# Mutating a nanobody against response regulator MprA

The target is response regulator MprA from Calidithermus, possibly a single domain of it: MALILVVDDEASIRSFLRRTLSLYGHEVMVGETGLQAVEITAERCPDLMILDYNLPGLDGLEVLEAVARRCPSHKVLMLTGREDHEVEDRAVALGVGAFVQKPIDLNRLIALVDALLESP

The starting nanobody, numbered sequentially along its chain, is: QVQLVESGGGLVQSGDSLRLSCTASGRTSGIFLMGWYRQAPGKRRELVADIDIFGSPDYADSVKGRFTISRDNTKDTVYLQMNSLKPEDTAVYYCNAFDPLRFRNYWGKGTQVTVSS

Here is the predicted structure of the unmutated complex.
């Protein structure tokens, strides 16, 4: 059981991930914007953040940087609808645990979540 | 290619009930979530309720206890029973379907619900 924060501006994606991750026994917080992600993590650091790159306000890289300073032990799985080597390189430099392009198979998503949560 | 067709909107008085329905057609086998959003003039579209393929519903706080969502997978149809309607429920109600394998949303054209006091 872990505390997972899902940040995505599409309500259907938030609902799907919350329902699925809760079914696997995790506590799930949700955020709609990059600013909400920063606000939520100011009160509670998650064990894992599942983070969309395209967010209103602060984008996913800006969120990653802000949260990494505040919550240095958390893991990050970044989801993107696009392939961009510059974004990926910056995300890796900021310590992202996995950078994954949408769409992603559910079984692979759960396996990545488990792997990130089990890593030191 | 999924088409969503809503029906059941209209003009009612405060305290009345309405039932919305939405039927999906096309490539519906990948749809995990179906649900209802609403948008009042000058406001953002907001989630009202959704329901997964196992029949597990979730509701916005503003409608809990008054609205009930249900789903018939044999007809690819979702229903929203709206009881104890308030003027604040006045909006265009949009049907939504979500395919998580493609991370794709489909939207209906919307049906107007107007609640007079």

Nothing here was measured in an experiment: all structures and effects on binding are computational predictions.

## CDR3 and the target's surface from E10 to F16

The first candidate carries F98W in the nanobody's CDR3, and the predicted effect is negative. F98 rests against target helix residues S12, I13 and F16. With tryptophan, the complex cannot be modelled reliably, so the cause is uncertain, though the larger ring may not fit.

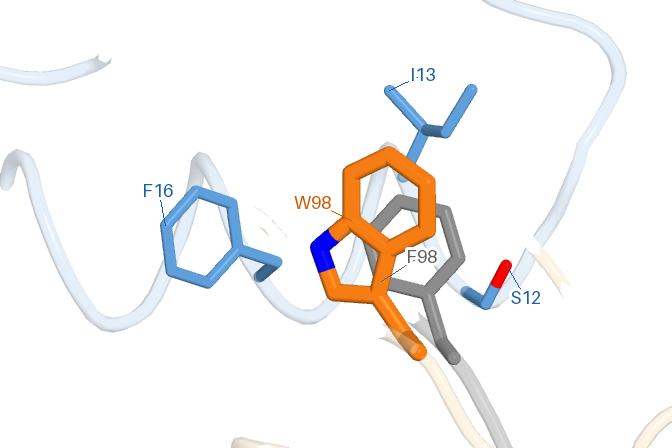
F98W beside target S12, I13 and F16, with the old side chain in gray, the new one in orange and target residues in blue. Dashes in these pictures mark polar contacts in a single prediction; the discussion ignores those that don't recur across predictions.

F103W, also in CDR3, is expected to help. The phenylalanine contacts target I13, K102 and I104, and tryptophan keeps these while adding target P103. Its broader ring probably covers more of the largely nonpolar surface between helix and loop. This candidate becomes the parent sequence.

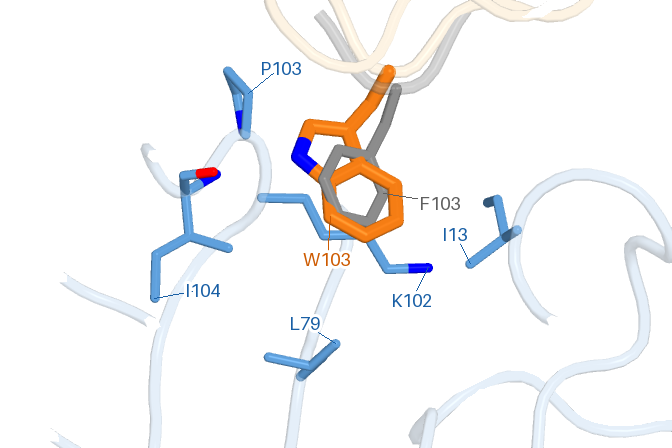
F103W with target I13, L79, K102, P103 and I104.

For W103L, the predicted effect is negative. Leucine still meets target I13, K102 and P103 but loses I104. Being hydrophobic is apparently not enough without the reach of the large ring, and W103 stays.

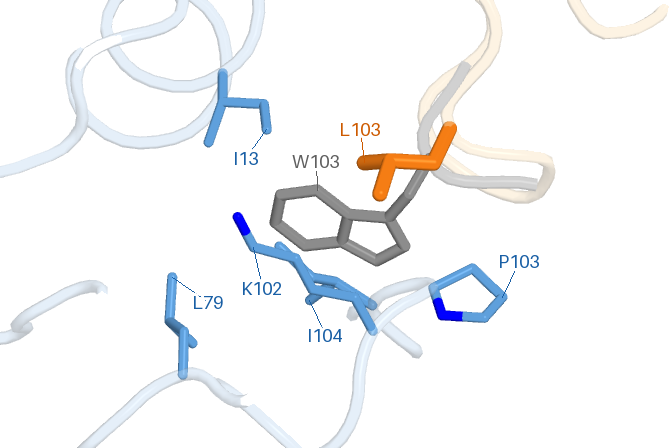
W103L with target I13, L79, K102, P103 and I104.

P100L, in the same loop, is expected to hurt. Proline and leucine both lie against target F16, and the nanobody's W103 now touches F16 too. The contacts do not explain the decline, although a bulkier side chain could strain the loop.

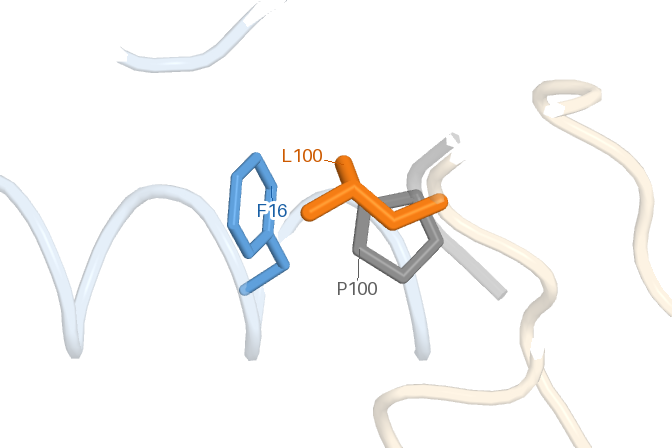
P100L next to target F16.

N105R, further along CDR3, has a negative predicted effect. N105 hydrogen-bonds to target S12, whereas arginine merely rests against S12 and forms a salt bridge with target E10. The new charge pair seems a poor trade for a short side chain's hydrogen bond, so the parent sequence keeps N105.

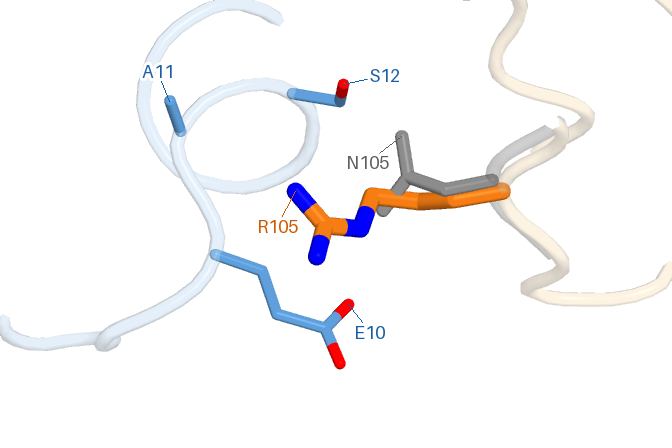
N105R with target E10, A11 and S12.

## Around the target's R19 and P103

In CDR2, D52V is expected to hurt. D52 forms a salt bridge with target R19, which nonpolar valine cannot do. This candidate yields no trustworthy model of the complex, so the lost charge is only a plausible explanation.

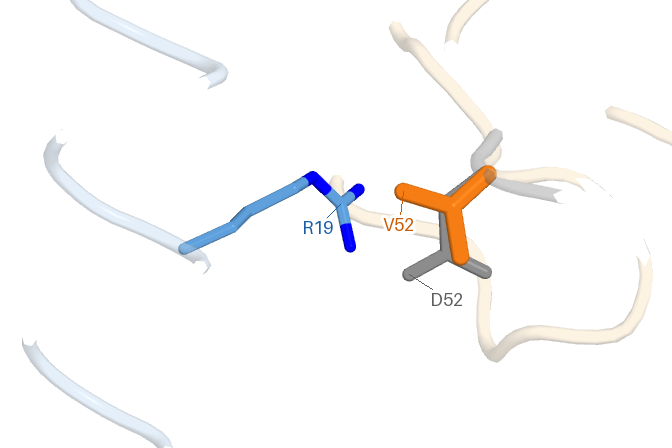
D52V next to target R19.

The predicted effect of D52E is also negative. Glutamate keeps the salt bridge and lies against target R19, and framework residue R44 pairs with target E32. No lost contact accounts for the result, but the extra methylene may place the charge less comfortably. D52 remains.

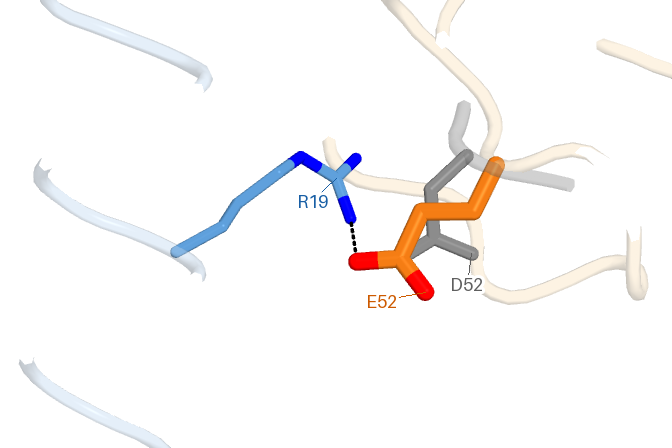
D52E next to target R19.

With R102T in CDR3, the predicted effect is strongly positive. Both arginine and threonine only graze target P103. The gain appears next door, where the nanobody's W103 now reaches target F16 and L17. Removing a long, charged side chain may let the tryptophan settle closer to the helix. T102 joins W103 in the parent sequence.

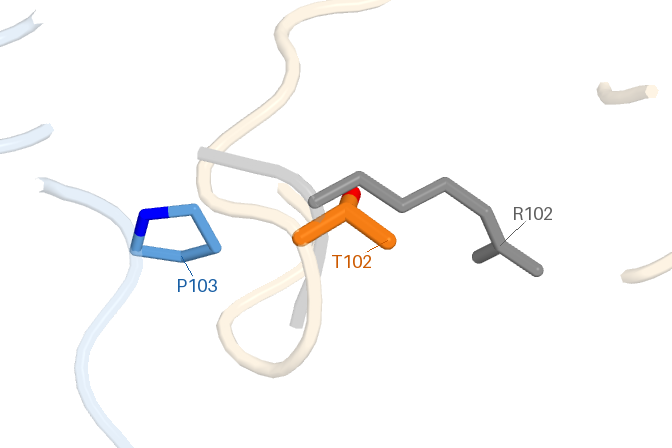
R102T next to target P103.

On this new parent sequence, D52E is expected to hurt badly. Aspartate and glutamate each lie against target R19 and form a salt bridge with it, so the contacts leave the large drop unexplained. A mutation that preserves charge can still be costly.

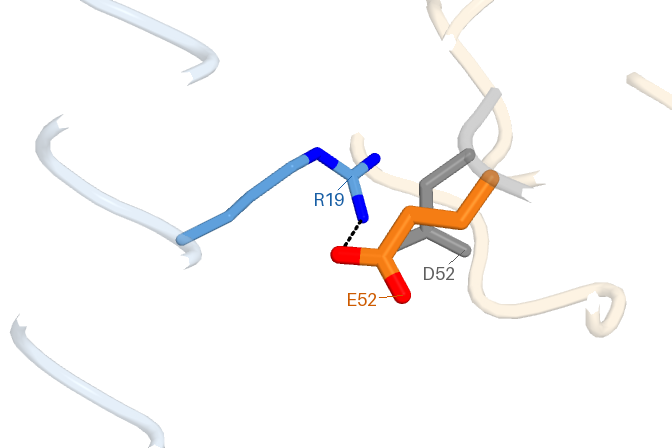
D52E in the T102 background, next to target R19.

F32M, in CDR1, has a negative predicted effect. F32 contacts target F16 and R19, while methionine retains only F16. The nanobody's D52 also stops resting against R19, although its R44 gains a salt bridge with target E32. A flat aromatic ring probably supports the arginine better than a flexible chain does, and F32 is kept.

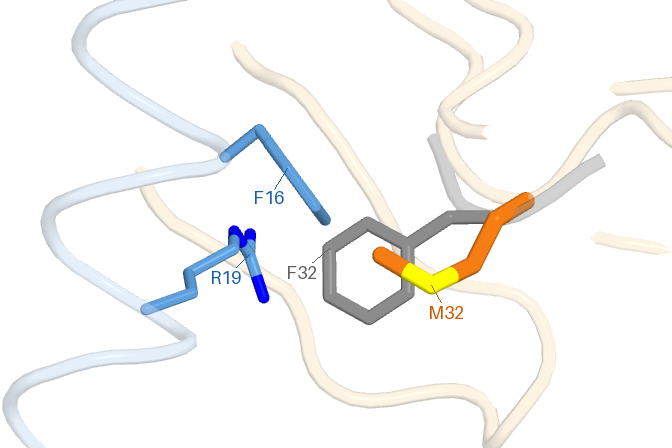
F32M with target F16 and R19.

The CDR2 mutation D58N is expected to hurt. D58 forms a salt bridge with target R18, but asparagine loses it and only brushes target R19. Since the two side chains are similar in size, the missing negative charge is the likely cause. The parent sequence is unchanged.

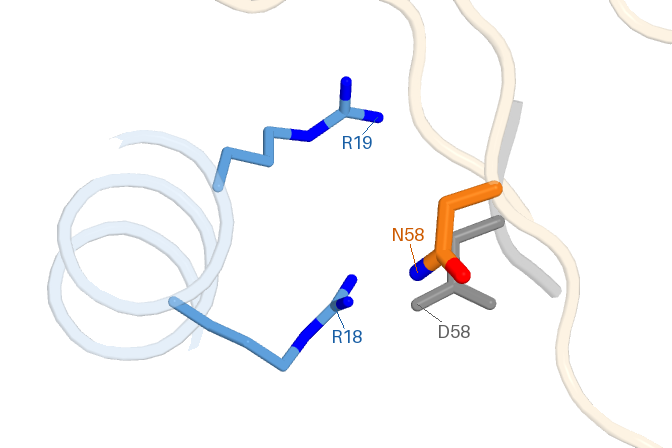
D58N with target R18 and R19.

## The target's helix face and the adjacent loop

P100G in CDR3 has a positive predicted effect. Proline lies against target F16, which glycine scarcely touches, yet the nanobody's F32 gains contact with target T20 and its L33 with target S12. Together with the leucine result, this suggests that less bulk at position 100 lets neighbouring residues sit better on the helix. G100 enters the parent sequence.

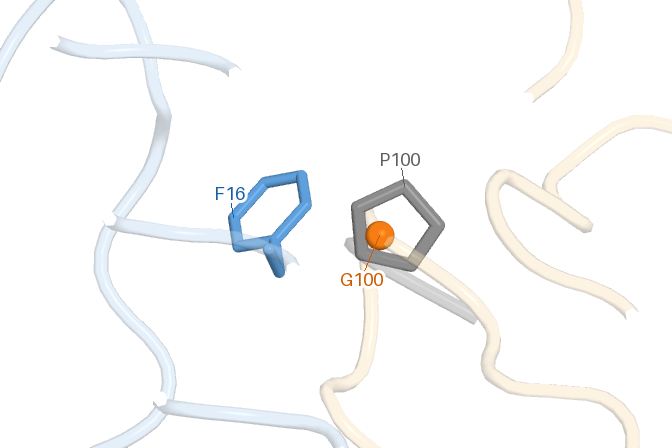
P100G next to target F16.

D52S is expected to hurt. Serine gives up aspartate's salt bridge and close contact with target R19, and the nanobody's L33 loses target S12. Taken with valine and glutamate, this implies that position 52 needs both a negative charge and a short side chain.

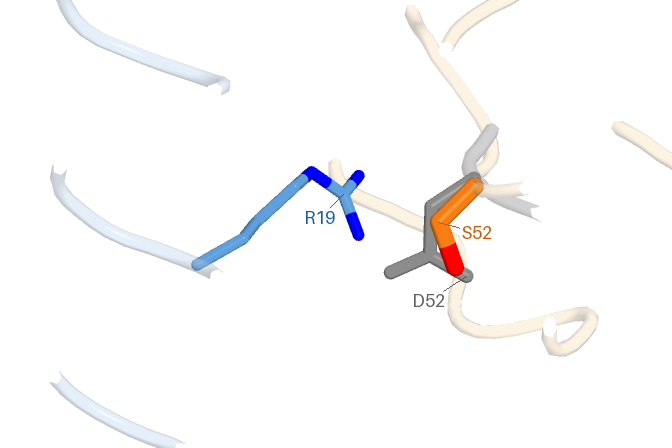
D52S next to target R19.

For D50W, also in CDR2, the predicted effect is negative. D50 hydrogen-bonds to target S15 and forms a salt bridge with target R19. Tryptophan replaces these with nonpolar contact against target A11 and S15. Meanwhile, the nanobody's L33 loses target S15 and F16, and framework residue Y37 loses A11. The ring seems both to remove useful polar bonds and to displace its neighbours, so D50 stays.

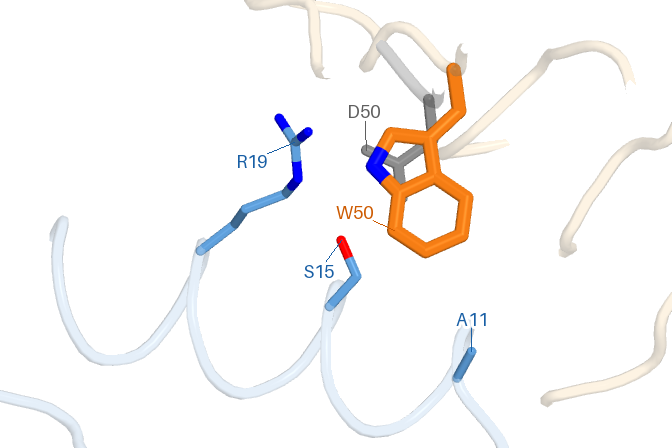
D50W with target A11, S15 and R19.

W103N has a strongly negative predicted effect. In the parent sequence, W103 spans target I13, F16, L17, L79, K102, P103 and I104. Asparagine retains only I13, P103 and I104, though it adds a hydrogen bond to the I104 backbone. The nanobody's F32 also loses target T20, and its N105 loses a hydrogen bond to target E10. A small polar group apparently cannot make up for so much hydrophobic contact.

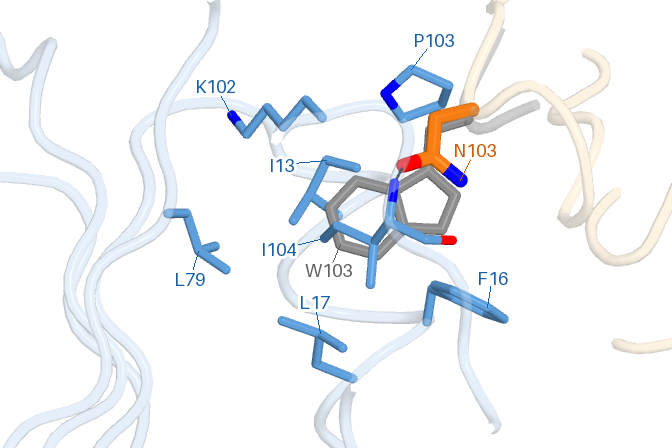
W103N with target I13, F16, L17, L79, K102, P103 and I104.

Restoring the original residue with W103F is expected to hurt. Phenylalanine holds on to target I13, F16, K102 and P103 but misses L17, L79 and I104, and the bond from N105 to target E10 again disappears. Even an aromatic ring seems to need tryptophan's size to fill this site, and W103 is retained.

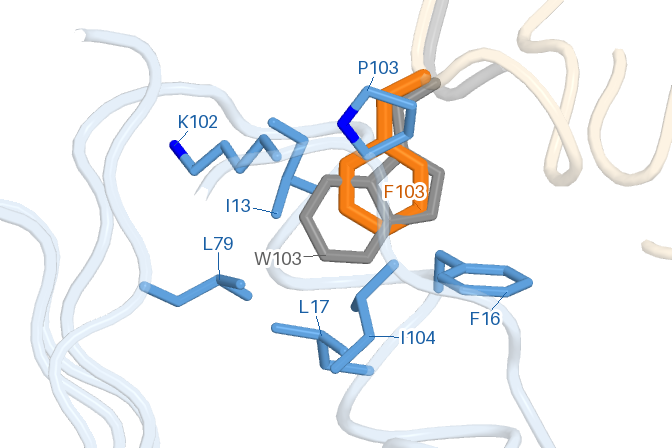
W103F with target I13, F16, L17, L79, K102, P103 and I104.

For T102S, the predicted effect is essentially neutral. Serine, like threonine, makes only glancing contact with target P103. This suggests that the earlier gain came from replacing arginine with something small and uncharged, with little owed to threonine's methyl group. The parent sequence keeps T102.

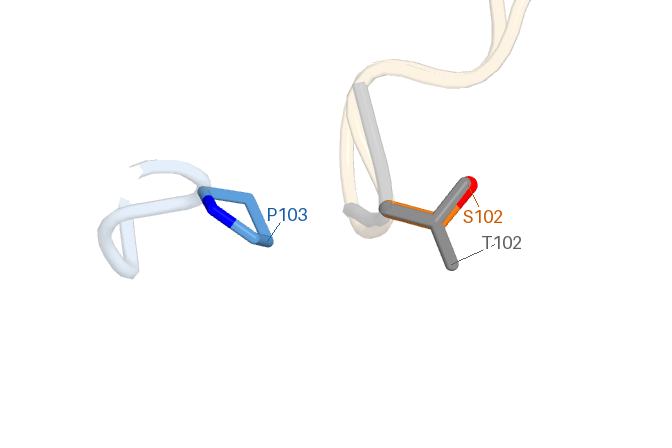
T102S next to target P103.

## The interface as a whole

The best design carries P100G/R102T/F103W. It is predicted to bind far better than the starting nanobody, and its interface is modelled with confidence.

Its sequence is: QVQLVESGGGLVQSGDSLRLSCTASGRTSGIFLMGWYRQAPGKRRELVADIDIFGSPDYADSVKGRFTISRDNTKDTVYLQMNSLKPEDTAVYYCNAFDGLTWRNYWGKGTQVTVSS

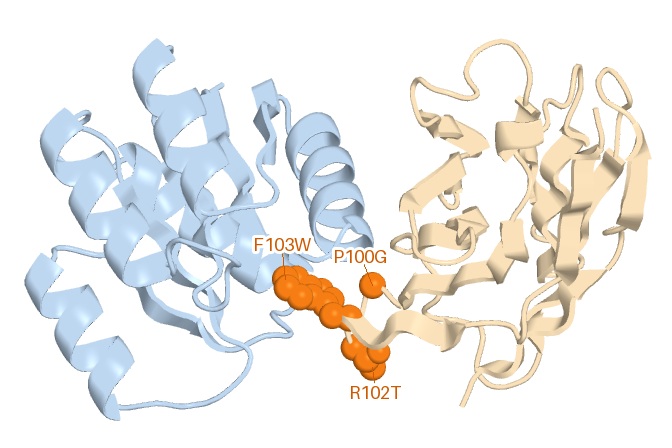
The whole final complex, with the target in pale blue, the nanobody in pale orange and the side chains that differ from the start as orange spheres.

The predictions favor a large aromatic side chain at nanobody position 103, with tryptophan covering the target's patch from I13, F16 and L17 across to L79 and the K102–I104 loop. Nearby, they favor small residues that make little contact themselves: glycine at 100 and threonine or serine at 102.

Along the target helix, the models prefer phenylalanine at nanobody positions 32 and 98, on either side of the contacts with target F16, and asparagine at 105 for hydrogen bonds to target E10 and S12. Target R19 is best served by the short acidic side chains of D50 and D52, with D50 also bonding to target S15. Aspartate is preferred at 58 too, although its salt bridge with target R18 is not evident in the final model. The nanobody's L33, Y37, F54 and S56 also contact the helix, but their preferences are untested.

The changes to avoid, according to these predictions, are shrinking W103, adding bulk at 50, 98 or 100, placing arginine at 102 or 105, swapping the ring of F32 for methionine, removing the CDR2 negative charges, and lengthening D52 even when its charge is kept.